Biochemist: The site on this YutD family protein from Amphibacillus mixes hydrophobic side chains with acidic ones and exposed backbone. How does a nanobody cover the greasy parts without stranding polar groups away from water?

The target sequence is: MMLEVEVEGQTYQVVENFKDGFQEKAFVERFSDILTKYDFIVGDWGYEQLRLKGFFDDQNTKASFDTKASTIDDYLYEYCNFGCAYFIVKRMG

The starting nanobody is: QVQLQESGGGLVQAGGSLRLSCAVSGIAVDMLQMYWYRQAPGKQRELVAIITTAGTTDYADSAKGRFTISRDNTKNTVYLQMDNLKPEDTAVYYCNALRILKEYWGQGTQVTVSS

Co-folded model of the target and the binder:
């Protein structure tokens, strides 16, 4: 069973966890309620501090050029230098 | 281009063992979250085992205690060691990888366990 976490009344499933990038305490500490609108949240440790960025499923009408899930790899290439730890969580429900 | 190729399937008697291999090309294997799935005739594909990029493992209840997933970074290969095989383990076994919401699948290897 995949890890799940609840924050701000939302349940998220950890769907990718590269190099143990997902750390629940850090995720909860960095979480902001503005992230609840997104379908996915990517967390990366490209610098010393966890950074969270929200993305929409590509079919979501709210998605713009830089928030489509299909651009996550471009985001990680730019911000999460090769091999940096990261994770992707999906909003459940 | 990421490609997965399974091998090591075959016919084995109940109680026996097999080791499946999933050779990975196009990316270092430790960059991928890797899975083994299986599909028996007429049944839905089911998850068997997971190995994360950090090397953490987990198993379906049907596999716990009998199957072991492992990874050899020098050979760029993931393994599934299957011990104490039962006729119910007969299936096509697939390796699968997930990276940045993209899935990669091998073509599968047949495992047949005779009684």
């Amino acid at each position: 069973m995949m890890l799940e976490v609840e924050v701000e009344g939302q349940t998220y499933q950890v769907v990718e966890n590269f190099k143990d990038g997902f750390q629940e305490k850090a995720f909860v500490e960095r979480f902001s309620d503005i992230l609840t609108k997104y379908d996915f949240i990517v967390g990366d440790w490209g610098y010393e501090q966890l950074r969270l960025k929200g993305f929409f499923d590509d079919q979501n009408t709210k998605a713009s050029f830089d928030t489509k899930a299909s651009t996550i790899d471009d985001y990680l290439y730019e911000y999460c230098n090769f091999g940096c730890a990261y994770f992707i969580v999906k909003r459940m429900g | 281009q990421v490609q997965l190729q399974e091998s090591g399937g075959g016919l084995v008697q109940a109680g026996g063992s097999l080791r499946l291999s999933c050779a990975v090309s196009g990316i270092a294997v430790d960059m991928l979250q890797m899975y083994w799935y299986r599909q028996a005739p007429g049944k839905q594909r089911e998850l068997v085992a997971i190995i994360t990029t950090a090397g953490t493992t987990d198993y379906a209840d049907s596999a716990k205690g009998r199957f072991t997933i492992s990874r050899d970074n020098t050979k760029n290969t993931v393994y599934l060691q299957m011990d104490n095989l039962k006729p119910e383990d007969t299936a096509v076994y697939y390796c699968n990888a997930l990276r940045i919401l993209k899935e990669y699948w091998g073509q599968g290897t047949q495992v047949t366990v005779s009684s």

Structural biologist: All structures and outcomes here come from computation, not from bench measurements. Numbering runs sequentially along each chain, rather than by an antibody scheme. Initially, the binder's CDR1 and CDR2 loops lie against target Phe18, while CDR3 hydrogen-bonds to target Glu16. Each mutant is made from, and compared with, the best design so far, the template.

Biochemist: What does p.Leu101His do in CDR3?

Structural biologist: Binder Leu101 packs against target Phe40 and Ile88, and its backbone hydrogen-bonds to target Glu16. Histidine brings a predicted loss, with no reliable placement of the binder. In this template, leucine may suit that hydrophobic patch better.

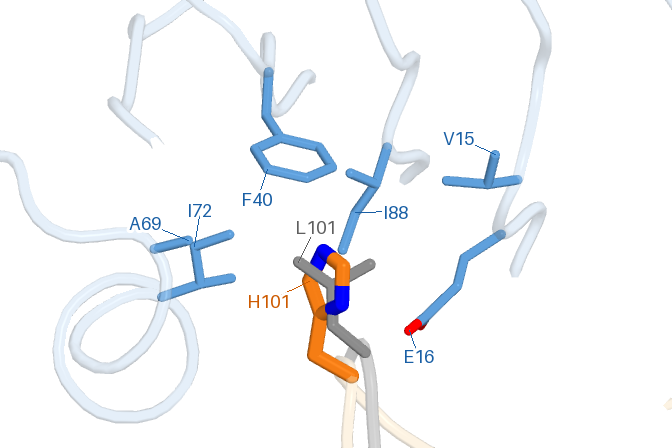
The p.Leu101His site, with the old side chain gray, the new one orange and target residues, including Phe40 and Ile88, blue. Throughout, dashed lines are the polar contacts of just the one model drawn; the text follows the consensus of the predictions, so the two can differ.

Biochemist: And p.Lys102Asp, next door?

Structural biologist: Binder Lys102 has no steady target contact. Reversing its charge gives a predicted loss and an uncertain pose, perhaps because aspartate repels nearby target Asp73.

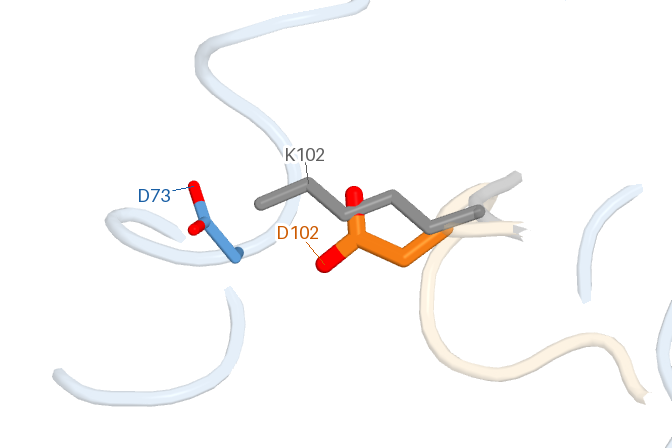
Mutation p.Lys102Asp beside target Asp73.

Biochemist: What about p.Arg99Asn?

Structural biologist: Binder Arg99, also in CDR3, hydrogen-bonds to target Tyr86. A loss is predicted, and the new contacts are unclear. Asparagine may simply lack arginine's reach.

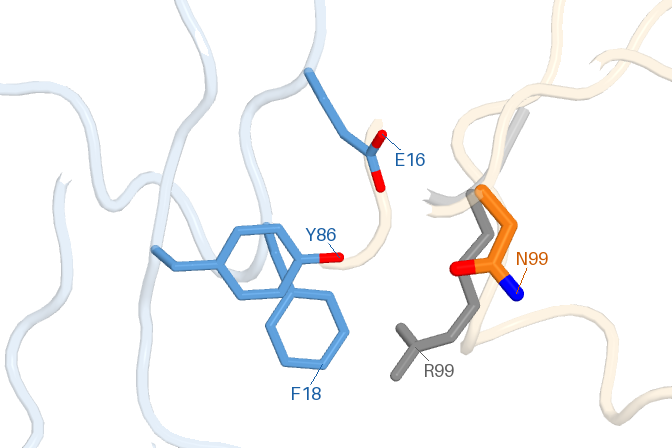
Mutation p.Arg99Asn with target Glu16, Phe18 and Tyr86.

Biochemist: How does p.Ile100Glu fare?

Structural biologist: Binder Ile100 rests against target Ile72 and Asp73, with a backbone hydrogen bond to target Glu16. The mutant shows a predicted loss and no dependable pose. A carboxylate is probably unwelcome between two acidic residues.

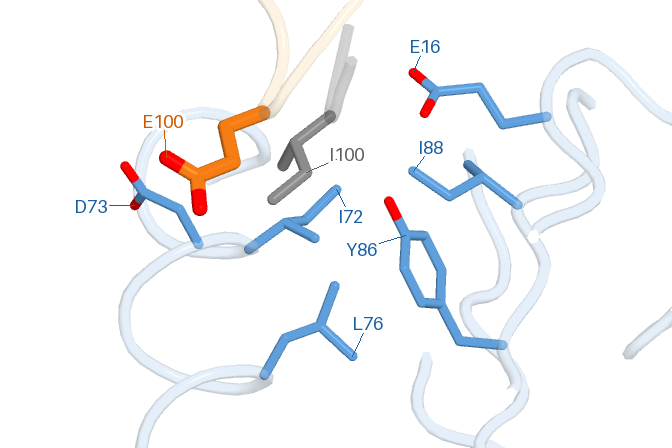
Mutation p.Ile100Glu overlaid on the template's pose, near target Glu16, Ile72 and Asp73.

Biochemist: And an aromatic ring, with p.Leu101Phe?

Structural biologist: This replaces the leucine lying against target Phe40 and Ile88. It is a predicted loss, with the docking unresolved. Hydrophobicity alone seems insufficient, and the larger ring may fit poorly.

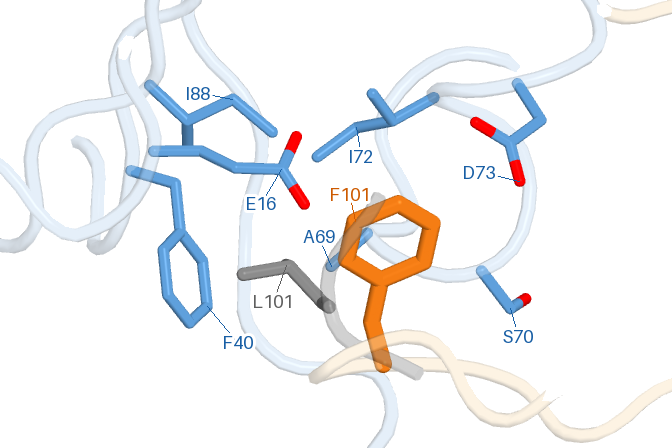
Mutation p.Leu101Phe among target Phe40, Ile72 and Ile88.

Biochemist: What happens in CDR2 with p.Ala54Lys?

Structural biologist: Binder Ala54 sits against target Lys19. The prediction is a loss, without a trustworthy pose. Putting one lysine against another plausibly causes both crowding and repulsion.

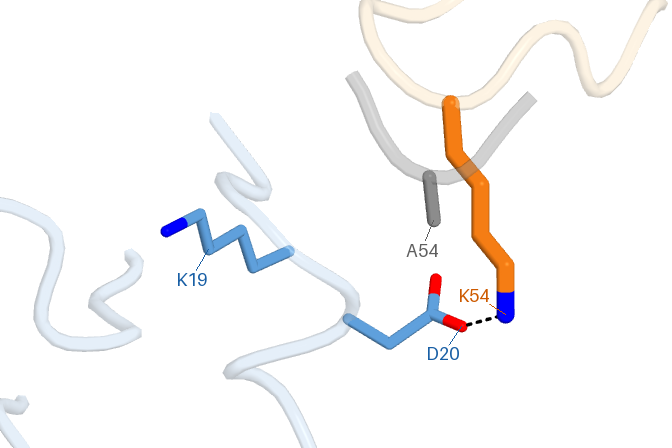
Mutation p.Ala54Lys beside target Lys19 and Asp20.

Biochemist: And p.Ile50Asn?

Structural biologist: Binder Ile50, in CDR2, makes no consistent target contact. The prediction is essentially unchanged, so the template keeps isoleucine. Asparagine only grazes target Met1, probably too lightly to matter.

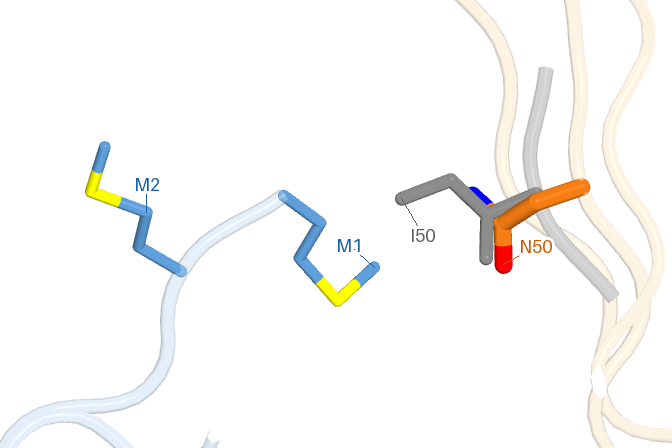
Mutation p.Ile50Asn near target Met1 and Met2.

Biochemist: What about p.Gln33Leu together with p.Thr56Arg?

Structural biologist: Binder Gln33 in CDR1 brushes target Val15 and Asn17, while binder Thr56 in CDR2 skims target Asp20. The pair gives a predicted loss and cannot be placed reliably. Leucine forfeits glutamine's ability to hydrogen-bond, but either mutation could be responsible.

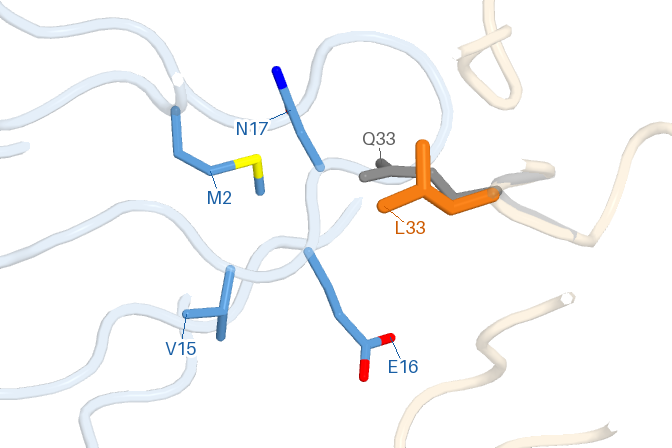
Mutation p.Gln33Leu overlaid on the template's pose, near target Val15 and Asn17.

Biochemist: And p.Leu32Ala with p.Ile100Ser?

Structural biologist: Binder Leu32, in CDR1, has no steady contact, whereas Ile100 leans on target Ile72 and Asp73. Together they yield a predicted gain, and this mutant becomes the template. Binder Ala32 stays off the target, and Ser100 keeps the contact with target Asp73 and the backbone bond to Glu16. Elsewhere, binder Gln33 now hydrogen-bonds to the target's Asn17 backbone, and binder Arg99 packs against target Tyr86. Smaller side chains may let the loops settle, though neither mutation can take sole credit.

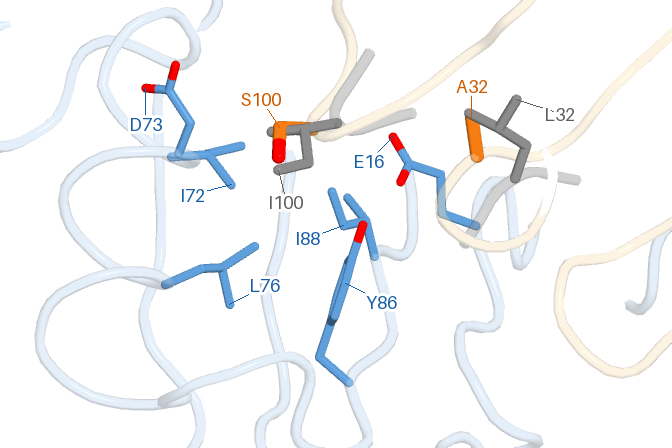
Mutations p.Ile100Ser and p.Leu32Ala, with target Glu16, Ile72 and Asp73.

Biochemist: From there, what do p.Asp30Ser and p.Leu101Asn do?

Structural biologist: Binder Asp30, in CDR1, just reaches target Phe18, and binder Leu101 now contacts target Phe40, Ile72 and Ile88. The predicted loss is large, leaving no credible pose. Asparagine may be too small and polar for that patch, although its effect is not isolated.

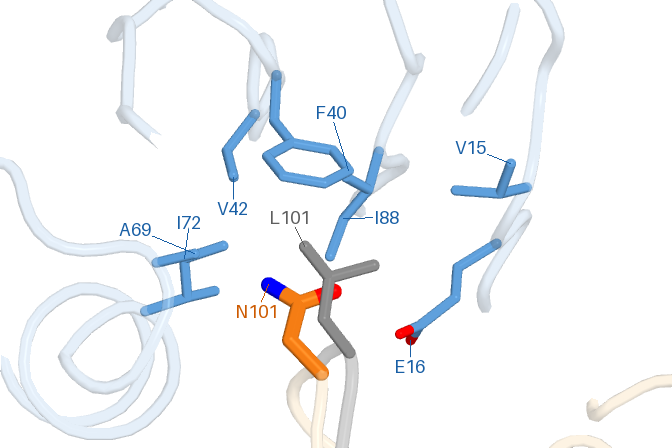
Mutation p.Leu101Asn overlaid on the template's pose, among target Phe40, Ile72 and Ile88.

Biochemist: How about p.Asp58Leu with p.Ser100Ala?

Structural biologist: Binder Asp58, in CDR2, hydrogen-bonds to the backbone of target Met1, and binder Ser100 touches target Asp73. A predicted loss follows, with the arrangement uncertain. Both mutations remove polar side-chain groups, and either removal might matter.

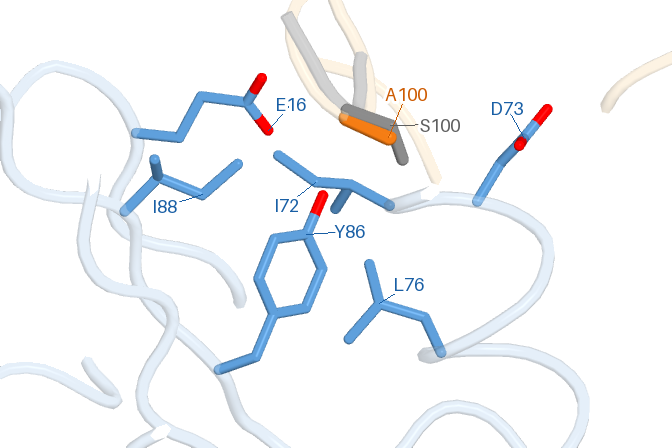
Mutation p.Ser100Ala near target Glu16, Asp73 and Tyr86.

Biochemist: What does p.Leu101His do on this template?

Structural biologist: The leucine covers target Phe40, Ile72 and Ile88. Replacing it produces a large predicted loss and no settled pose. As the loop sits here, a polar ring may substitute poorly for that packing.

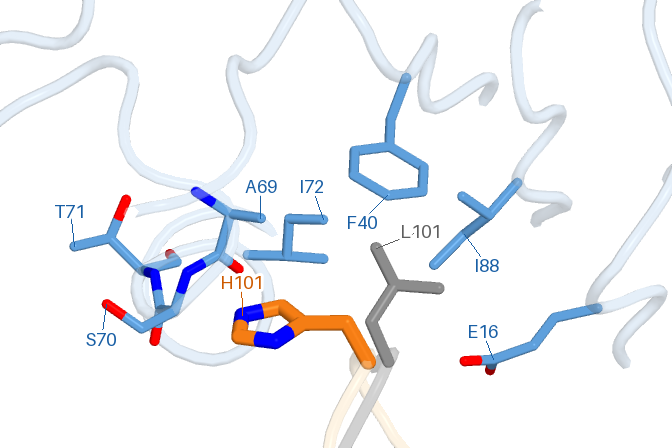
Mutation p.Leu101His overlaid on the template's pose, near target Phe40, Ile72 and Ile88.

Biochemist: And p.Asp58Tyr alone?

Structural biologist: That removes the aspartate bonded to the target's Met1 backbone. The result is a large predicted gain, and a new template. Tyr58 lies against target Met1 and Met2, and flexible, sulfur-containing methionines often pack well on aromatic rings, which may explain it. Binder Gln33 also reaches target Met2, binder Arg99 shifts its packing from target Tyr86 to Phe18, and the binder's Ser100 backbone gains a hydrogen bond to target Tyr86.

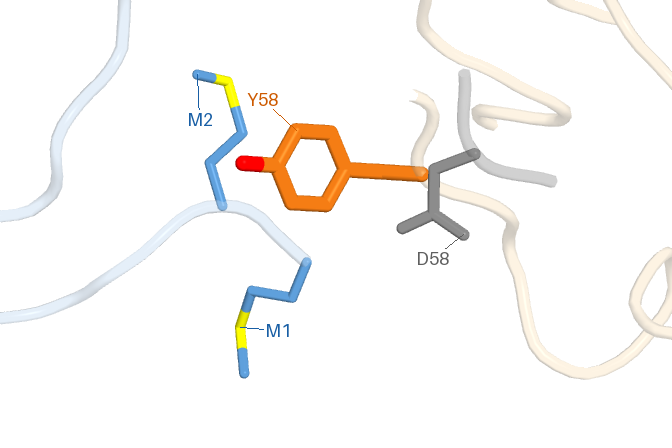
Mutation p.Asp58Tyr beside target Met1 and Met2.

Biochemist: What about p.Arg99Gln plus p.Ser100Gly?

Structural biologist: Binder Arg99 contacts target Phe18 and Phe82 and hydrogen-bonds to Tyr86. Binder Ser100 touches target Asp73, with backbone bonds to Glu16 and Tyr86. This mutant suffers a large predicted loss, and its contacts cannot be assigned. Glutamine's shorter reach, glycine's flexibility or both could unsettle CDR3.

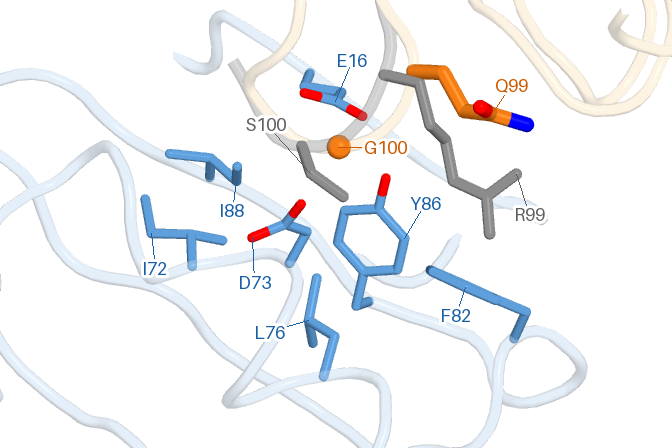
Mutations p.Ser100Gly and p.Arg99Gln overlaid on the template's pose, near target Asp73, Phe82 and Tyr86.

Biochemist: And p.Leu101His with binder Tyr58 in place?

Structural biologist: The leucine still meets target Phe40, Ile72 and Ile88. Again a large loss is predicted, without a convincing pose. The added CDR2 packing apparently does not compensate for this change in CDR3.

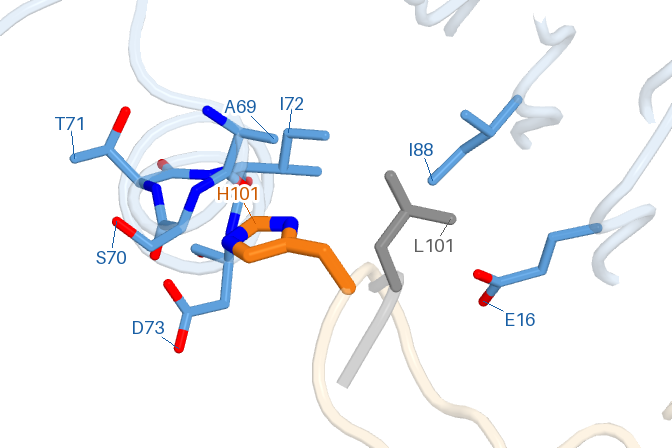
Mutation p.Leu101His overlaid on the template's pose, near target Ala69, Ile72 and Ile88.

Biochemist: What comes of p.Leu98Thr?

Structural biologist: Binder Leu98, in CDR3, rests on target Glu16. Threonine delivers a predicted gain and joins the template. It keeps that contact, while binder Tyr35 gains a hydrogen bond to the target's Val15 backbone and binder Arg99 loses its bond to target Tyr86. A smaller, more polar residue may let the binder sit closer to this strand.

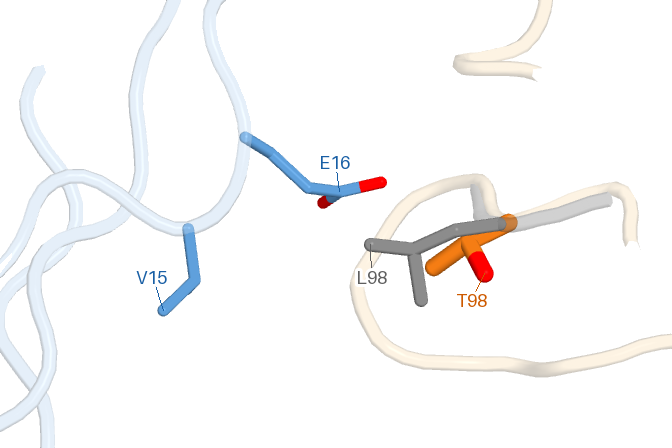
Mutation p.Leu98Thr beside target Val15 and Glu16.

Biochemist: And p.Tyr58Lys with p.Leu101Phe?

Structural biologist: Binder Tyr58 covers target Met1 and Met2, and binder Leu101 covers target Phe40, Ile72 and Ile88. Changing both means a large predicted loss and an undetermined pose. Giving up the tyrosine ring probably hurts, but phenylalanine alone is unfavorable in the starting design, so both may contribute.

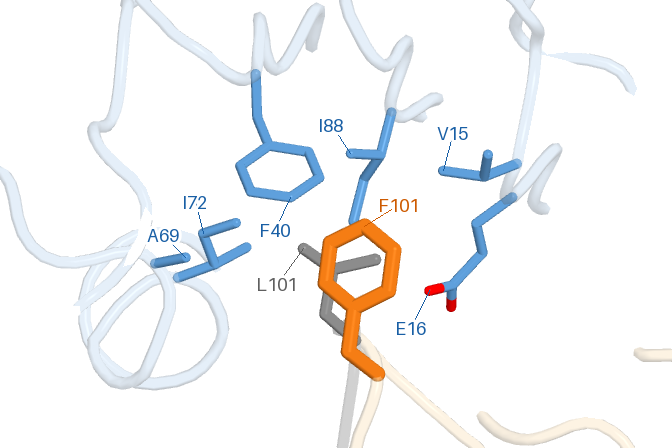
Mutation p.Leu101Phe among target Phe40, Ala69, Ile72 and Ile88.

Biochemist: And p.Leu101His with binder Thr98 in place?

Structural biologist: The leucine has the same target partners, Phe40, Ile72 and Ile88. This time there is a predicted gain, and histidine enters the template. It keeps the backbone bond to target Glu16 and packs against target Phe40, Ala69 and Ile72, leaving Ile88. Binder Met31 also picks up target Lys19, and binder Gln33 picks up target Glu16. Only p.Leu98Thr separates this from the previous histidine mutant, so threonine may position the loop to accommodate the ring.

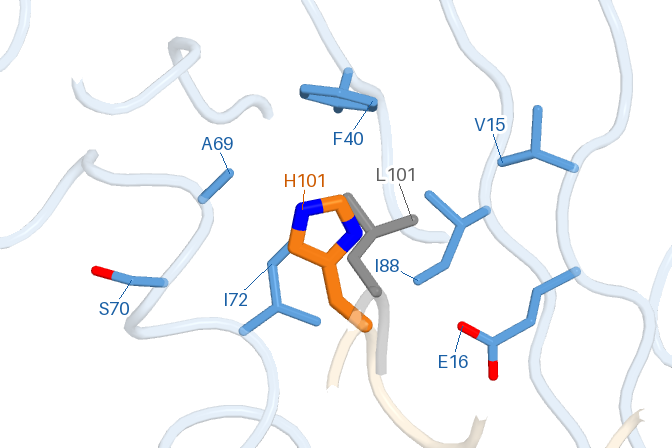
Mutation p.Leu101His among target Phe40, Ala69 and Ile72.

Biochemist: What does p.Tyr58Trp do?

Structural biologist: The tyrosine lies across target Met1 and Met2. Tryptophan gives a predicted loss, so tyrosine stays. The bigger ring touches both methionines, but binder Gln33 loses its contact with target Met2, suggesting that extra bulk disturbs neighboring packing.

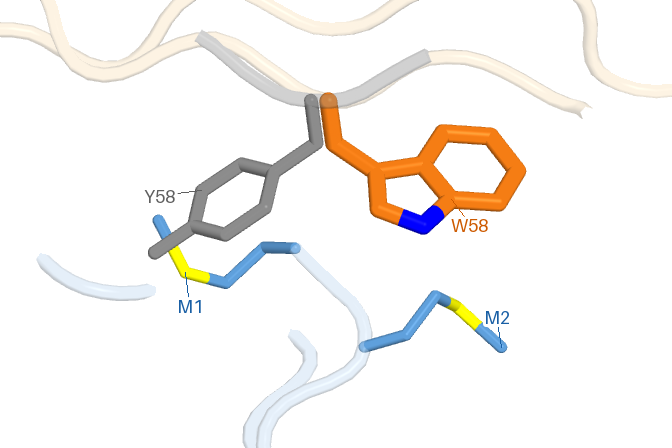
Mutation p.Tyr58Trp beside target Met1 and Met2.

Biochemist: Which design is best overall?

Structural biologist: The one carrying p.Leu32Ala, p.Asp58Tyr, p.Leu98Thr, p.Ile100Ser and p.Leu101His. It shows a large predicted gain over the start, with a confidently modelled interface.

Its sequence is: QVQLQESGGGLVQAGGSLRLSCAVSGIAVDMAQMYWYRQAPGKQRELVAIITTAGTTYYADSAKGRFTISRDNTKNTVYLQMDNLKPEDTAVYYCNATRSHKEYWGQGTQVTVSS

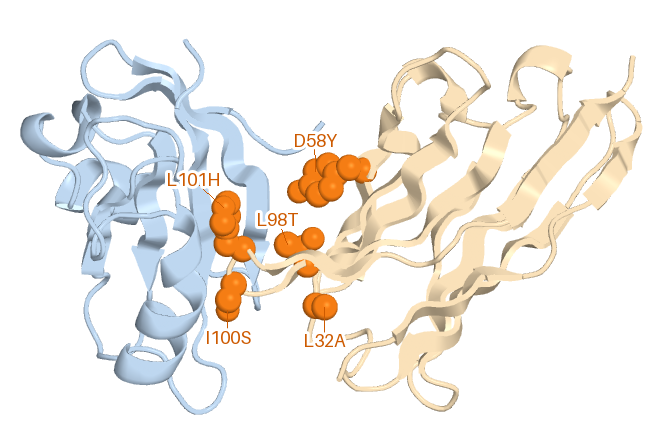
The final complex, with the target pale blue, the binder pale orange and side chains that differ from the start as orange spheres.

Biochemist: So what does this target want from a binder?

Structural biologist: The predictions favor hydrogen bonds along the target strand from Val15 to Asn17, supplied by binder Gln33, Tyr35 and the backbone at 100 and 101, with a compact threonine at 98. Packing surrounds them. Binder Tyr58, preferred over aspartate or tryptophan, covers target Met1 and Met2, while binder Met31, Thr53 and the long Arg99 gather around target Phe18. Target Asp73 meets the binder's small Ser100 and forms a salt bridge with binder Lys102.

The predictions disfavor acids at binder positions 100 and 102, lysine at 54, shorter amides at 99 and phenylalanine at 101. Against target Phe40 and Ile72, they favor leucine at 101 until Thr98 is present, and histidine afterward, so a mutation rejected on one template can deserve another look once its neighbors change.